# Design review: a minibinder against the sulfurtransferase TusA

A cysteine in a short loop, flanked by a leucine and a proline, was the most distinctive residue of the site examined here. It belongs to TusA, a bacterial sulfurtransferase that relays sulfur between partner proteins.

Target sequence: MSSDGHRVTDLPLIDARGLLCPLPVLRLRKLLPDHPPGTRVRLWATDAMAAIDVPHFCETAGHRLVEQREIGGGVREFIVERGLSAPSAARAAFTPEDI

Starting binder sequence: MKEEKLKEFEEMAKKEFEKPLKKYGDKFLKGLSDEEKKEFIFRMYAAALYNFMDDAIGDDKFEKIHDKVTKLYYKEGMNGKEFLDEMIRRVMNV

This is the structural model for those sequences.
């Protein structure tokens, strides 16, 4: 039979291997608004910092980090579920003119 | 002065990531040497730059700058401080 529905391998994949943070998060930020709340996506990252950056993004943007795991080859997989709406997405403490 | 603005930015980045580092990062940091911790933290500050500048420069421009500096990082063997300094320089157009 065809897919079992909501299996992880059926989710959209954002391949951010080889990218340094915050680029994996930027890819999530760009993709998630194109889908309704409750949509889950897979993110692959190889930068160890993603293990901090992705959960932090989920907290600040109002998304849910469903799961994260090492899947081999130095790759960490994150399953992120889009929340309803973000609180304040960014702090505007600095602009280019401030420095 | 550029140096004082850099220190101010680093303090803001420390505050931004203080909780997530404690919550998610302790495992990674525990096994690192002091030098490796410093490297990781400077790279974290470079990532925090997005959180403070995204409205000012937009996602596309930031991503293009980051991609170029990332290529230099791997090609030139930059350390984390050099990576941070280069990101700031390009984002701030200095």

The binder was a 94-residue miniprotein of four helices. Its third helix lay against the cysteine, target C21, and the neighboring L20, P22 and L23. Its first helix faced a second patch around target I52 and H56, and its second helix reached both regions. This review follows a ranked series of variants, each made from the running best and compared with it. All structures and binding outcomes below came from a model, and none was measured.

## The basic helix and the margins of the site

Trial 1 made the edit D59Y in binder helix 3 and left predicted binding about the same. The aspartate had rested against target K30, whereas the tyrosine lay on target L26, and binder E63 lost its salt bridge to K30. The new hydrophobic contact may have offset the lost charge pair. The starting design remained the running best.

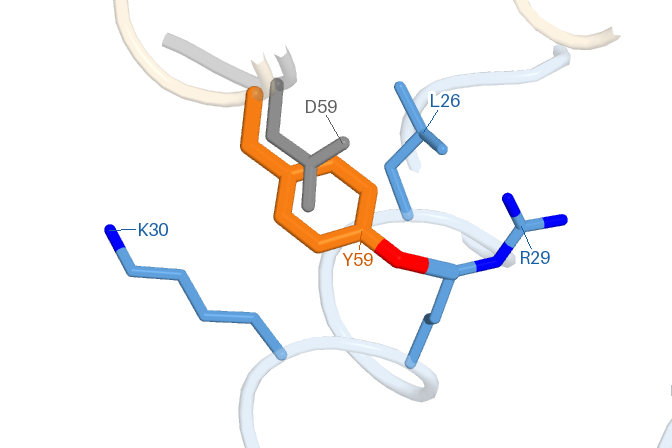
D59Y beside target L26, R29 and K30, with the old side chain in gray, the new one in orange and target residues in blue. In every panel, a dashed line is a polar contact in that particular model; only those that persist from model to model count as bonds in the text.

In trial 2, E8A+F28W, both in helix 1, also made no appreciable difference in silico. Alanine gave up the glutamate's contact with target F94. The tryptophan kept the phenylalanine's contact with target A51 and extended to A48 and R76, while binder R43 picked up target M49. These changes may have cancelled, or each may have mattered little. Neither edit was kept.

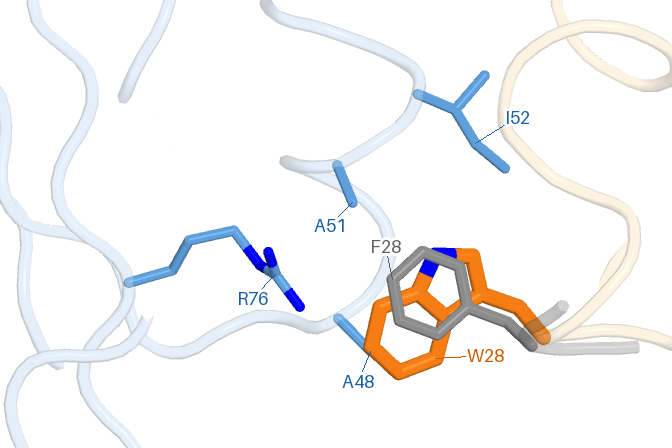
F28W with target A48, A51, I52 and R76.

Trial 3 introduced D54M+D55K in helix 2 and was predicted to strengthen binding greatly. Binder D54 had formed a salt bridge with target R29, and the methionine instead settled on target P22 and L26. Position 55 had no stable target contact before or after. The binder shifted, bringing its F28 onto target I52, R43 onto M49 and F62 onto L23, while its A47 left target P22 and its Y50 no longer lay against L26 and R29.

A flexible nonpolar side chain plausibly suited the proline and leucine surface better than a carboxylate did. However, the edits came together and also made the binder less negative, so neither could be credited alone. This variant became the running best.

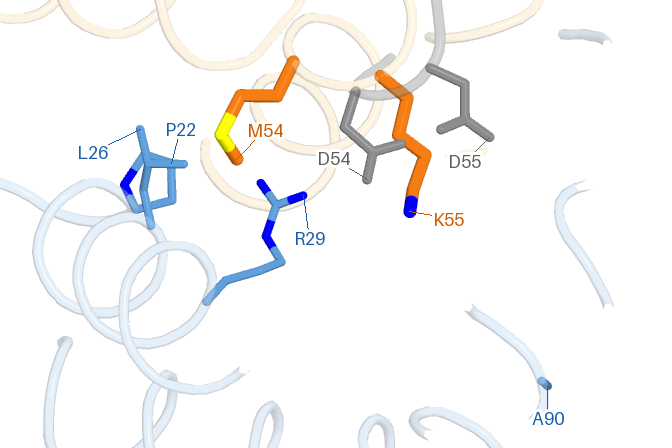
D54M+D55K with target P22, L26, R29 and A90.

R89K, the helix 4 edit of trial 4, was predicted to bind about as well as the running best. Neither the arginine nor the lysine engaged the target steadily, and the charge was conserved. A hydrogen bond from binder H66 to the backbone of target C21, also seen in the starting design, reappeared without evident benefit. The edit was not carried forward.

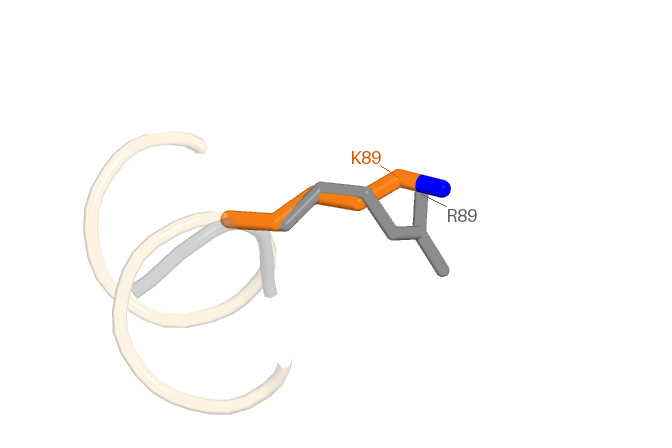
R89K, with no target residue near enough to be drawn.

## The hydrophobic faces of the target helices

Trial 5 tested M44I in helix 2, which underperformed the running best in silico. Both side chains touched target M49 and I52. Nearby, binder E16 and F17 gained contact with target H56, while binder Y24 lost H56 and F28 lost I52. The stiffer, beta-branched isoleucine may have changed how helix 1 sat on this patch, although its own contacts did not explain the decline. M44 was retained.

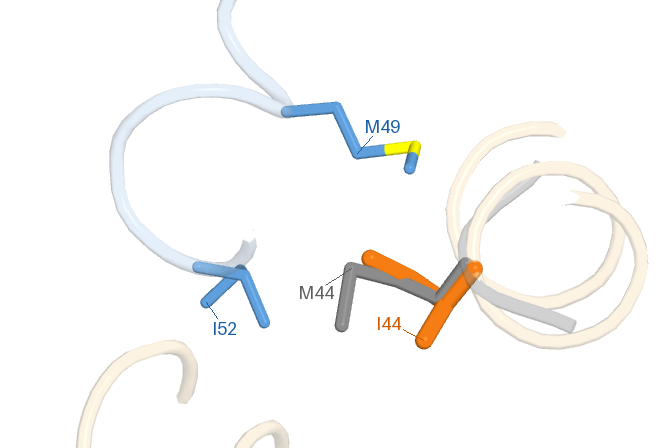
M44I with target M49 and I52, the old binder superimposed on the new pose.

The edits of trial 6, A48P+D67L, were predicted to strengthen binding. In helix 3, D67 had only grazed target L19 and L23, whereas the leucine made a definite contact with L23. Binder position 48, in helix 2, stayed clear of the target in both forms. Binder Y24 lost target H56 and F28 lost I52 here too, so those losses were not necessarily harmful.

Replacing a charge beside a target leucine with a hydrocarbon side chain was the simplest explanation. Proline can bend a helix, though, and an indirect contribution from it could not be excluded. Both edits entered the running best.

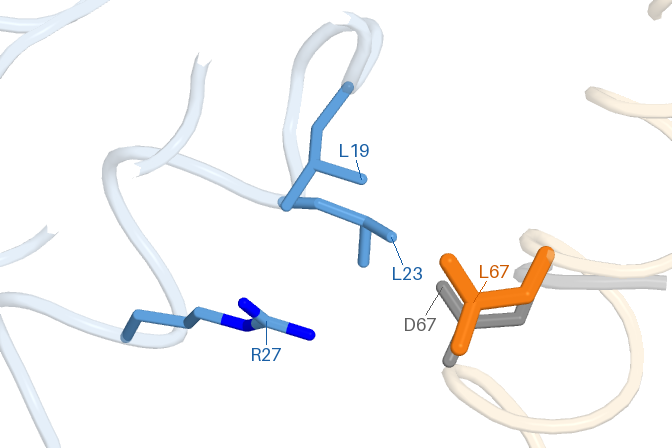
D67L with target L19, L23 and R27.

## The cysteine loop and the helix 1 flank

With T70K in helix 3, trial 7 was predicted to bind worse. The threonine had sat against target L20, and the lysine touched both L19 and L20. Its longer reach brought a positive charge near nonpolar side chains with no salt bridge in return, which probably cost more than the added contact supplied. The edit was set aside.

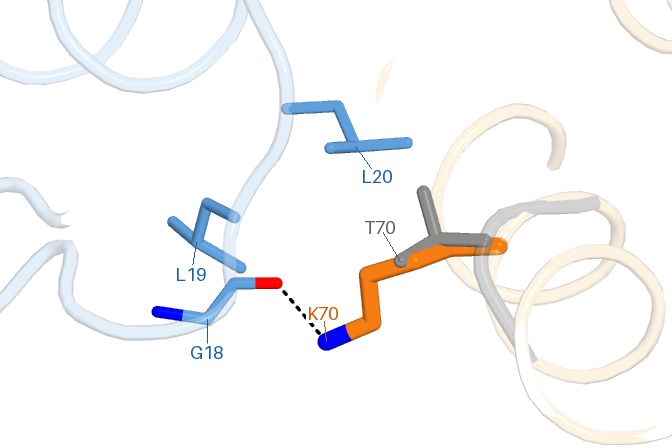
T70K with target G18, L19 and L20.

Trial 8 combined H66V+L67T in the same helix and underperformed in silico by a wide margin. The histidine had spanned target L20 and L23, but valine reached only L23, and threonine lost the leucine's hold on L23. As the binder moved, its M54 came off target P22, D59 off L26 and E63 off L23. Adjacent short, beta-branched residues likely left this stretch underfilled and may have made the helix less stable. The running best was unchanged.

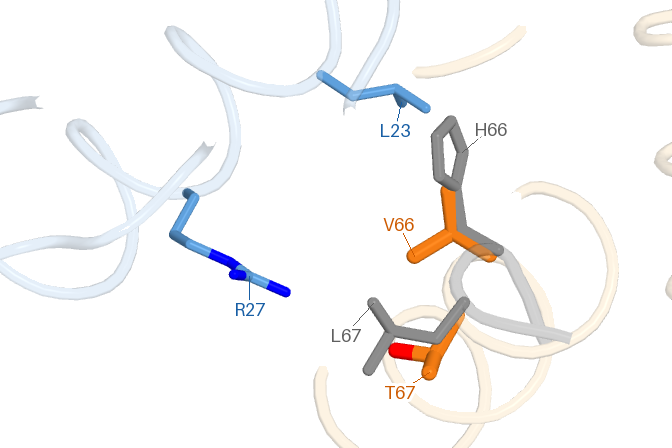
H66V+L67T with target L23 and R27, the old binder superimposed on the new pose.

In trial 9, Y24L+H66F was predicted to weaken binding severely. In the running best, Y24 of helix 1 had lain on target I52 and P55, and H66 on target L20 and L23. The variant could not be placed reliably on the target, so its contacts offered no explanation. The edits removed an aromatic ring from one patch and a ring's polar nitrogens from the other, and either could have been responsible. Both were dropped.

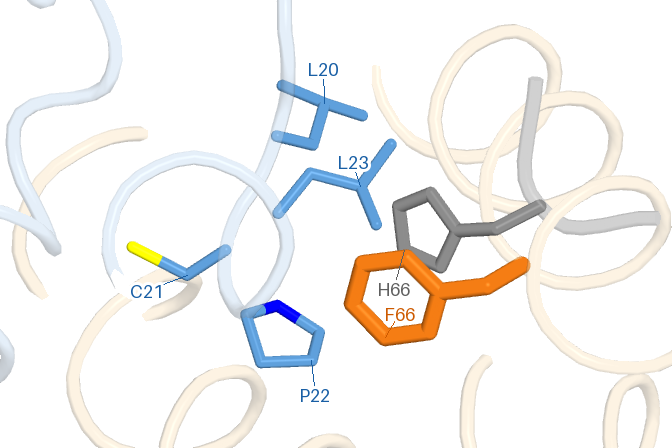
H66F with target L20, C21, P22 and L23, the variant superimposed on the earlier design's pose.

Trial 10, T70W+Y73H in helix 3, underperformed in silico. The tryptophan stayed on target L20 and formed a hydrogen bond to the backbone of target G18, but binder Y74 lost both its hydrogen bond and its packing there. Histidine at position 73 merely brushed the L20 that tyrosine had covered. The bulky indole may have displaced Y74 while the smaller ring exposed the leucine, though the effects were not separated. Neither edit was adopted.

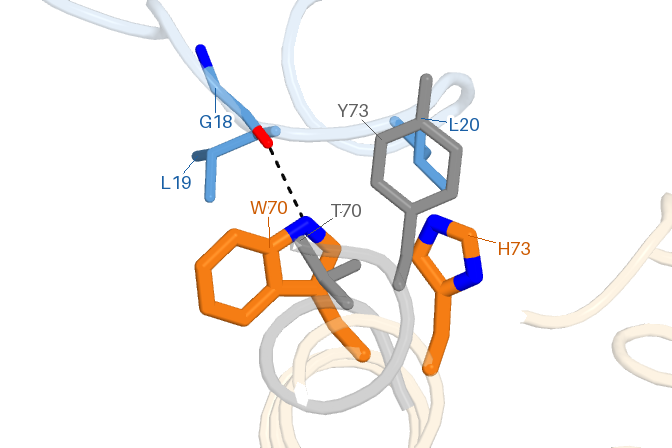
T70W+Y73H with target G18, L19 and L20.

For trial 11, the helix 1 edits F17L+F28Y left predicted binding essentially level. Binder F17 had been at the edge of contact with target H56, and leucine had no lasting partner. The ring at position 28 moved from target A48 to A51, and binder P48 and N51 gained contact with target F94. Together with trial 2, this suggested that position 28 tolerated different aromatic residues. The running best stayed as it was.

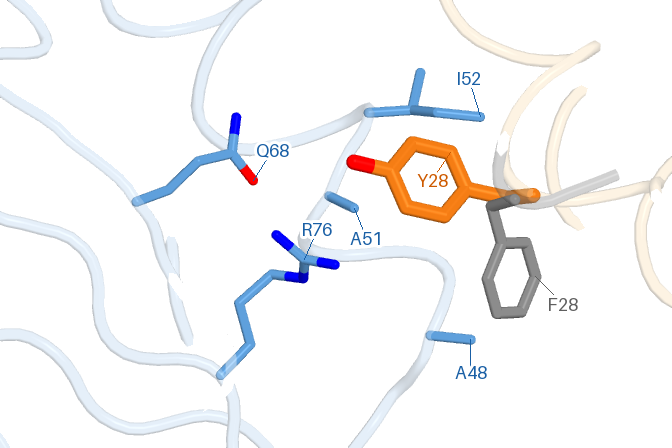
F28Y with target A48, A51, I52, Q68 and R76.

Trial 12 made the single edit H66W and was predicted to bind far worse. Where histidine had touched target L20 and L23, tryptophan covered L20, C21, P22 and L23 and formed a hydrogen bond to the L20 backbone. These broader contacts did not account for the outcome. One possibility was that the larger ring fitted against the loop only with strain, since touching more of a target does not guarantee a better fit. H66 was kept.

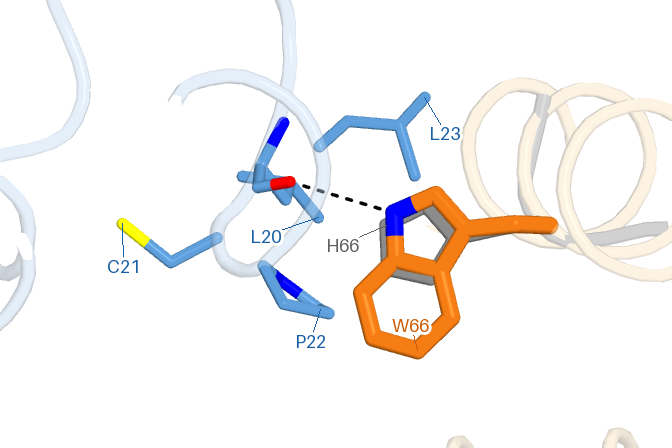
H66W with target L20, C21, P22 and L23.

Y74S, farther along helix 3, was predicted in trial 13 to weaken binding. The tyrosine had lain against target G18 and hydrogen-bonded to its backbone, and serine did neither. Glycine leaves its backbone open to a flat ring, and serine was probably too short to reach it. The edit was discarded, and the result supported the idea that losing this contact had contributed in trial 10.

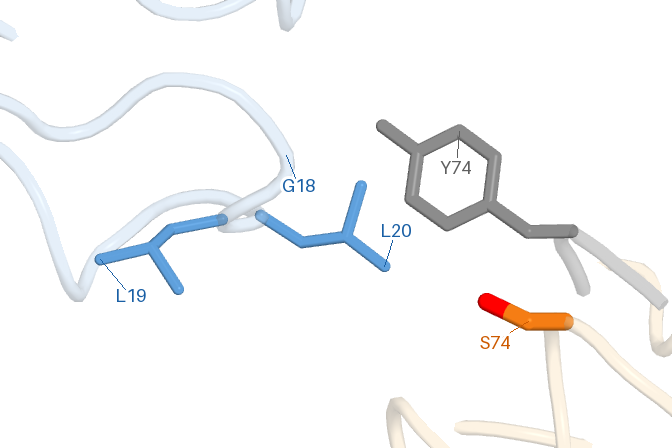
Y74S with target G18, L19 and L20.

Trial 14 tested H66N, which underperformed the running best in silico and was not kept. Asparagine retained target L23 but lost L20. The penalty was smaller than with tryptophan, perhaps because asparagine preserved some of histidine's polarity without adding bulk. Across the variants at this position, a compact polar ring able to span both target leucines appeared to fit best, although valine and phenylalanine had been tested only alongside other edits.

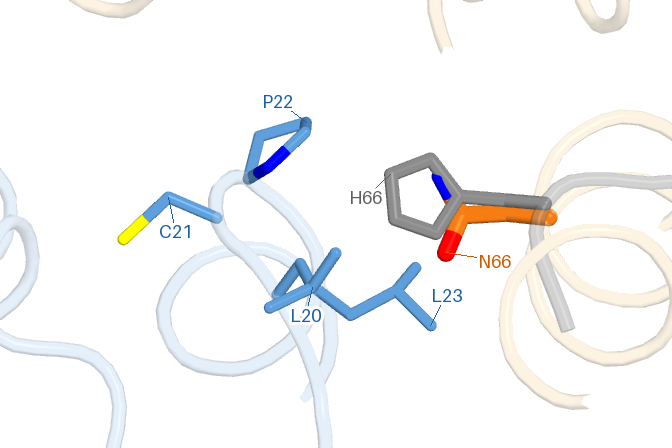
H66N with target L20, C21, P22 and L23.

## The M49 to H56 patch and the P22 to L26 ridge

In trial 15, the helix 2 edits F40E+M54L were predicted to weaken binding. Binder F40 had covered target M49 and I52, and glutamate gave up that packing while placing a negative charge near target D47. Leucine at position 54 held target L26 but missed P22, which methionine had reached. New contacts from binder F28 to target M49 and I52, and from binder N51 to target F94, did not compensate. Charge repulsion and lost hydrophobic coverage were both plausible causes, and the pair was rejected.

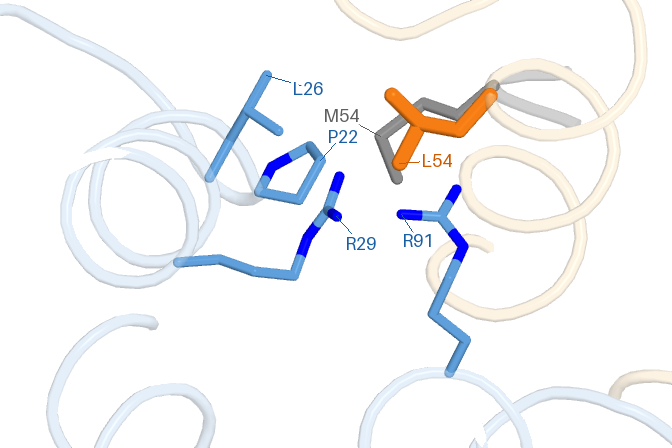
M54L with target P22, L26, R29 and R91.

Trial 16 paired edits in helices 2 and 3, F40Y+F62A, and was predicted to bind much worse. The tyrosine touched target A48 and M49 in place of M49 and I52, and alanine lost the phenylalanine's contacts with target P22 and L23. In the altered pose, binder Y50 moved onto target L23 and L26 and binder Y24 onto H56. Binder M54 left target P22, and D59 lost both L26 and its salt bridge to R29. Removing the F62 ring seemed the larger disturbance, but no variant isolated it. Neither edit was carried forward.

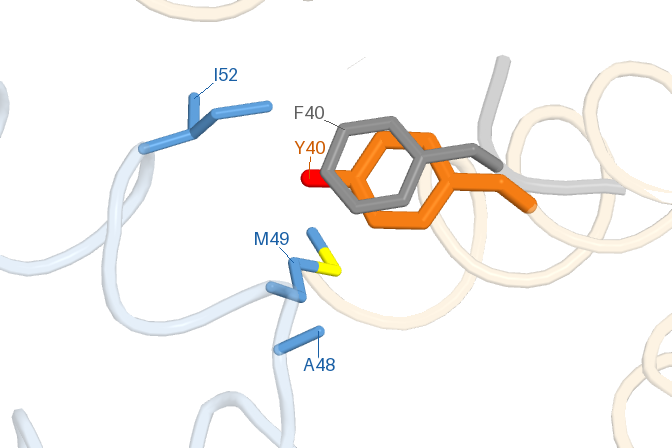
F40Y with target A48, M49 and I52.

F62R+L67E, both in helix 3, underperformed drastically in silico in trial 17. Binder F62 had covered target P22 and L23, and L67 had also leaned on L23. The model gave no dependable arrangement for the variant, so new contacts could not be assigned. Charged groups are costly to bury against proline and leucine, which may explain the outcome. The running best stood.

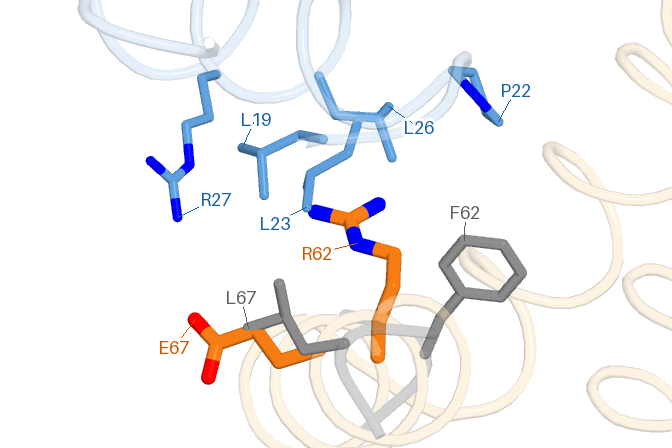
F62R+L67E with target L19, P22, L23, L26 and R27.

Trial 18 made the edit P20L in binder helix 1 and outperformed the running best in silico. Proline and leucine both lay against target H56, and binder F28 regained target I52. Proline lacks the amide hydrogen used in helical hydrogen bonds, so leucine may have steadied the helix as well as offering the histidine a larger surface. This variant became the running best.

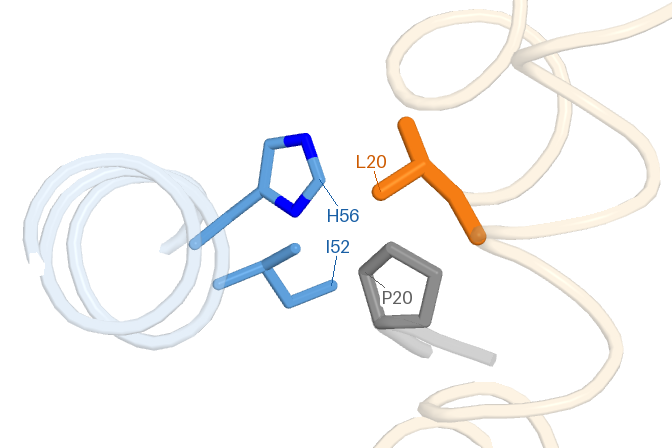
Binder P20L with target I52 and H56.

In trial 19, R43L+L67I was predicted to weaken binding sharply. Leucine at position 43, in helix 2, kept the arginine's contact with target M49 but lost its salt bridge to target D47. Isoleucine at position 67 still touched target L23, and binder K55 gained target I99. Leaving D47 without its charged partner was the likelier cause, although a cost from beta branching in helix 3 remained possible. The edits were not kept.

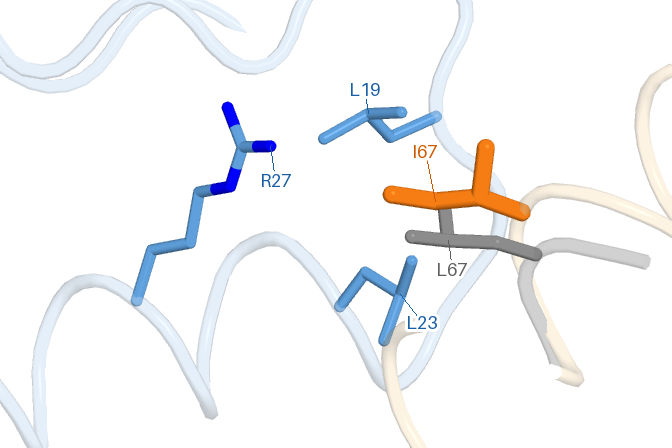
L67I with target L19, L23 and R27.

## The whole interface

The best design overall was that of trial 18, which carried P20L+A48P+D54M+D55K+D67L. It was predicted to bind far better than the starting design, and its interface was modelled with confidence.

Final binder sequence: MKEEKLKEFEEMAKKEFEKLLKKYGDKFLKGLSDEEKKEFIFRMYAAPLYNFMMKAIGDDKFEKIHLKVTKLYYKEGMNGKEFLDEMIRRVMNV

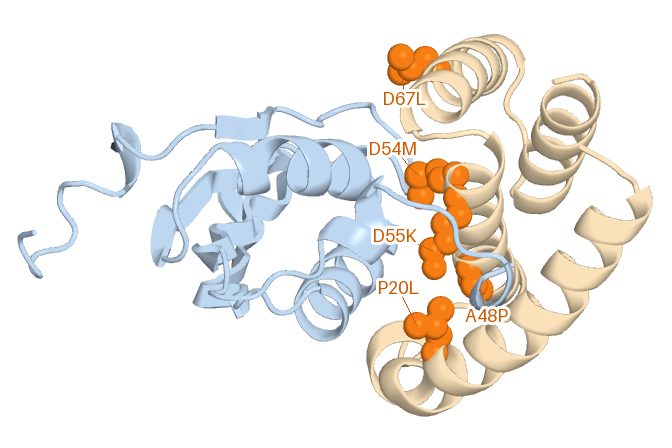
The final complex, with the target in pale blue, the binder in pale orange and the side chains that differ from the start as orange spheres.

The predictions favored nonpolar cover over target P22, L23 and L26, supplied by binder M54, F62 and L67. Along the cysteine loop they favored histidine at binder position 66, which in the final model also hydrogen-bonded to the C21 backbone. Beside it, they favored a small uncharged T70 and an aromatic Y73 against target L20, with Y74 reaching the backbone of target G18.

On the second patch, the favored binder placed hydrophobic F40 and flexible M44 over target M49 and I52, a positive R43 against target D47, and leucine rather than proline at position 20 against target H56. Binder Y24 and an aromatic residue at position 28 completed this face. At the rim, binder D59, D60 and E63 paired with the basic target residues R27, R29 and K30, and binder K23 with target E59, though the value of these pairs was largely untested.

The predictions argued against replacing binder H66, shortening Y74, or putting isoleucine at position 44 or lysine at 70. With less certainty, because the edits came in pairs, they also argued against charge at positions 40, 62 and 67, a small residue at 62, a bulky one at 70, and removing the positive charge that faced target D47.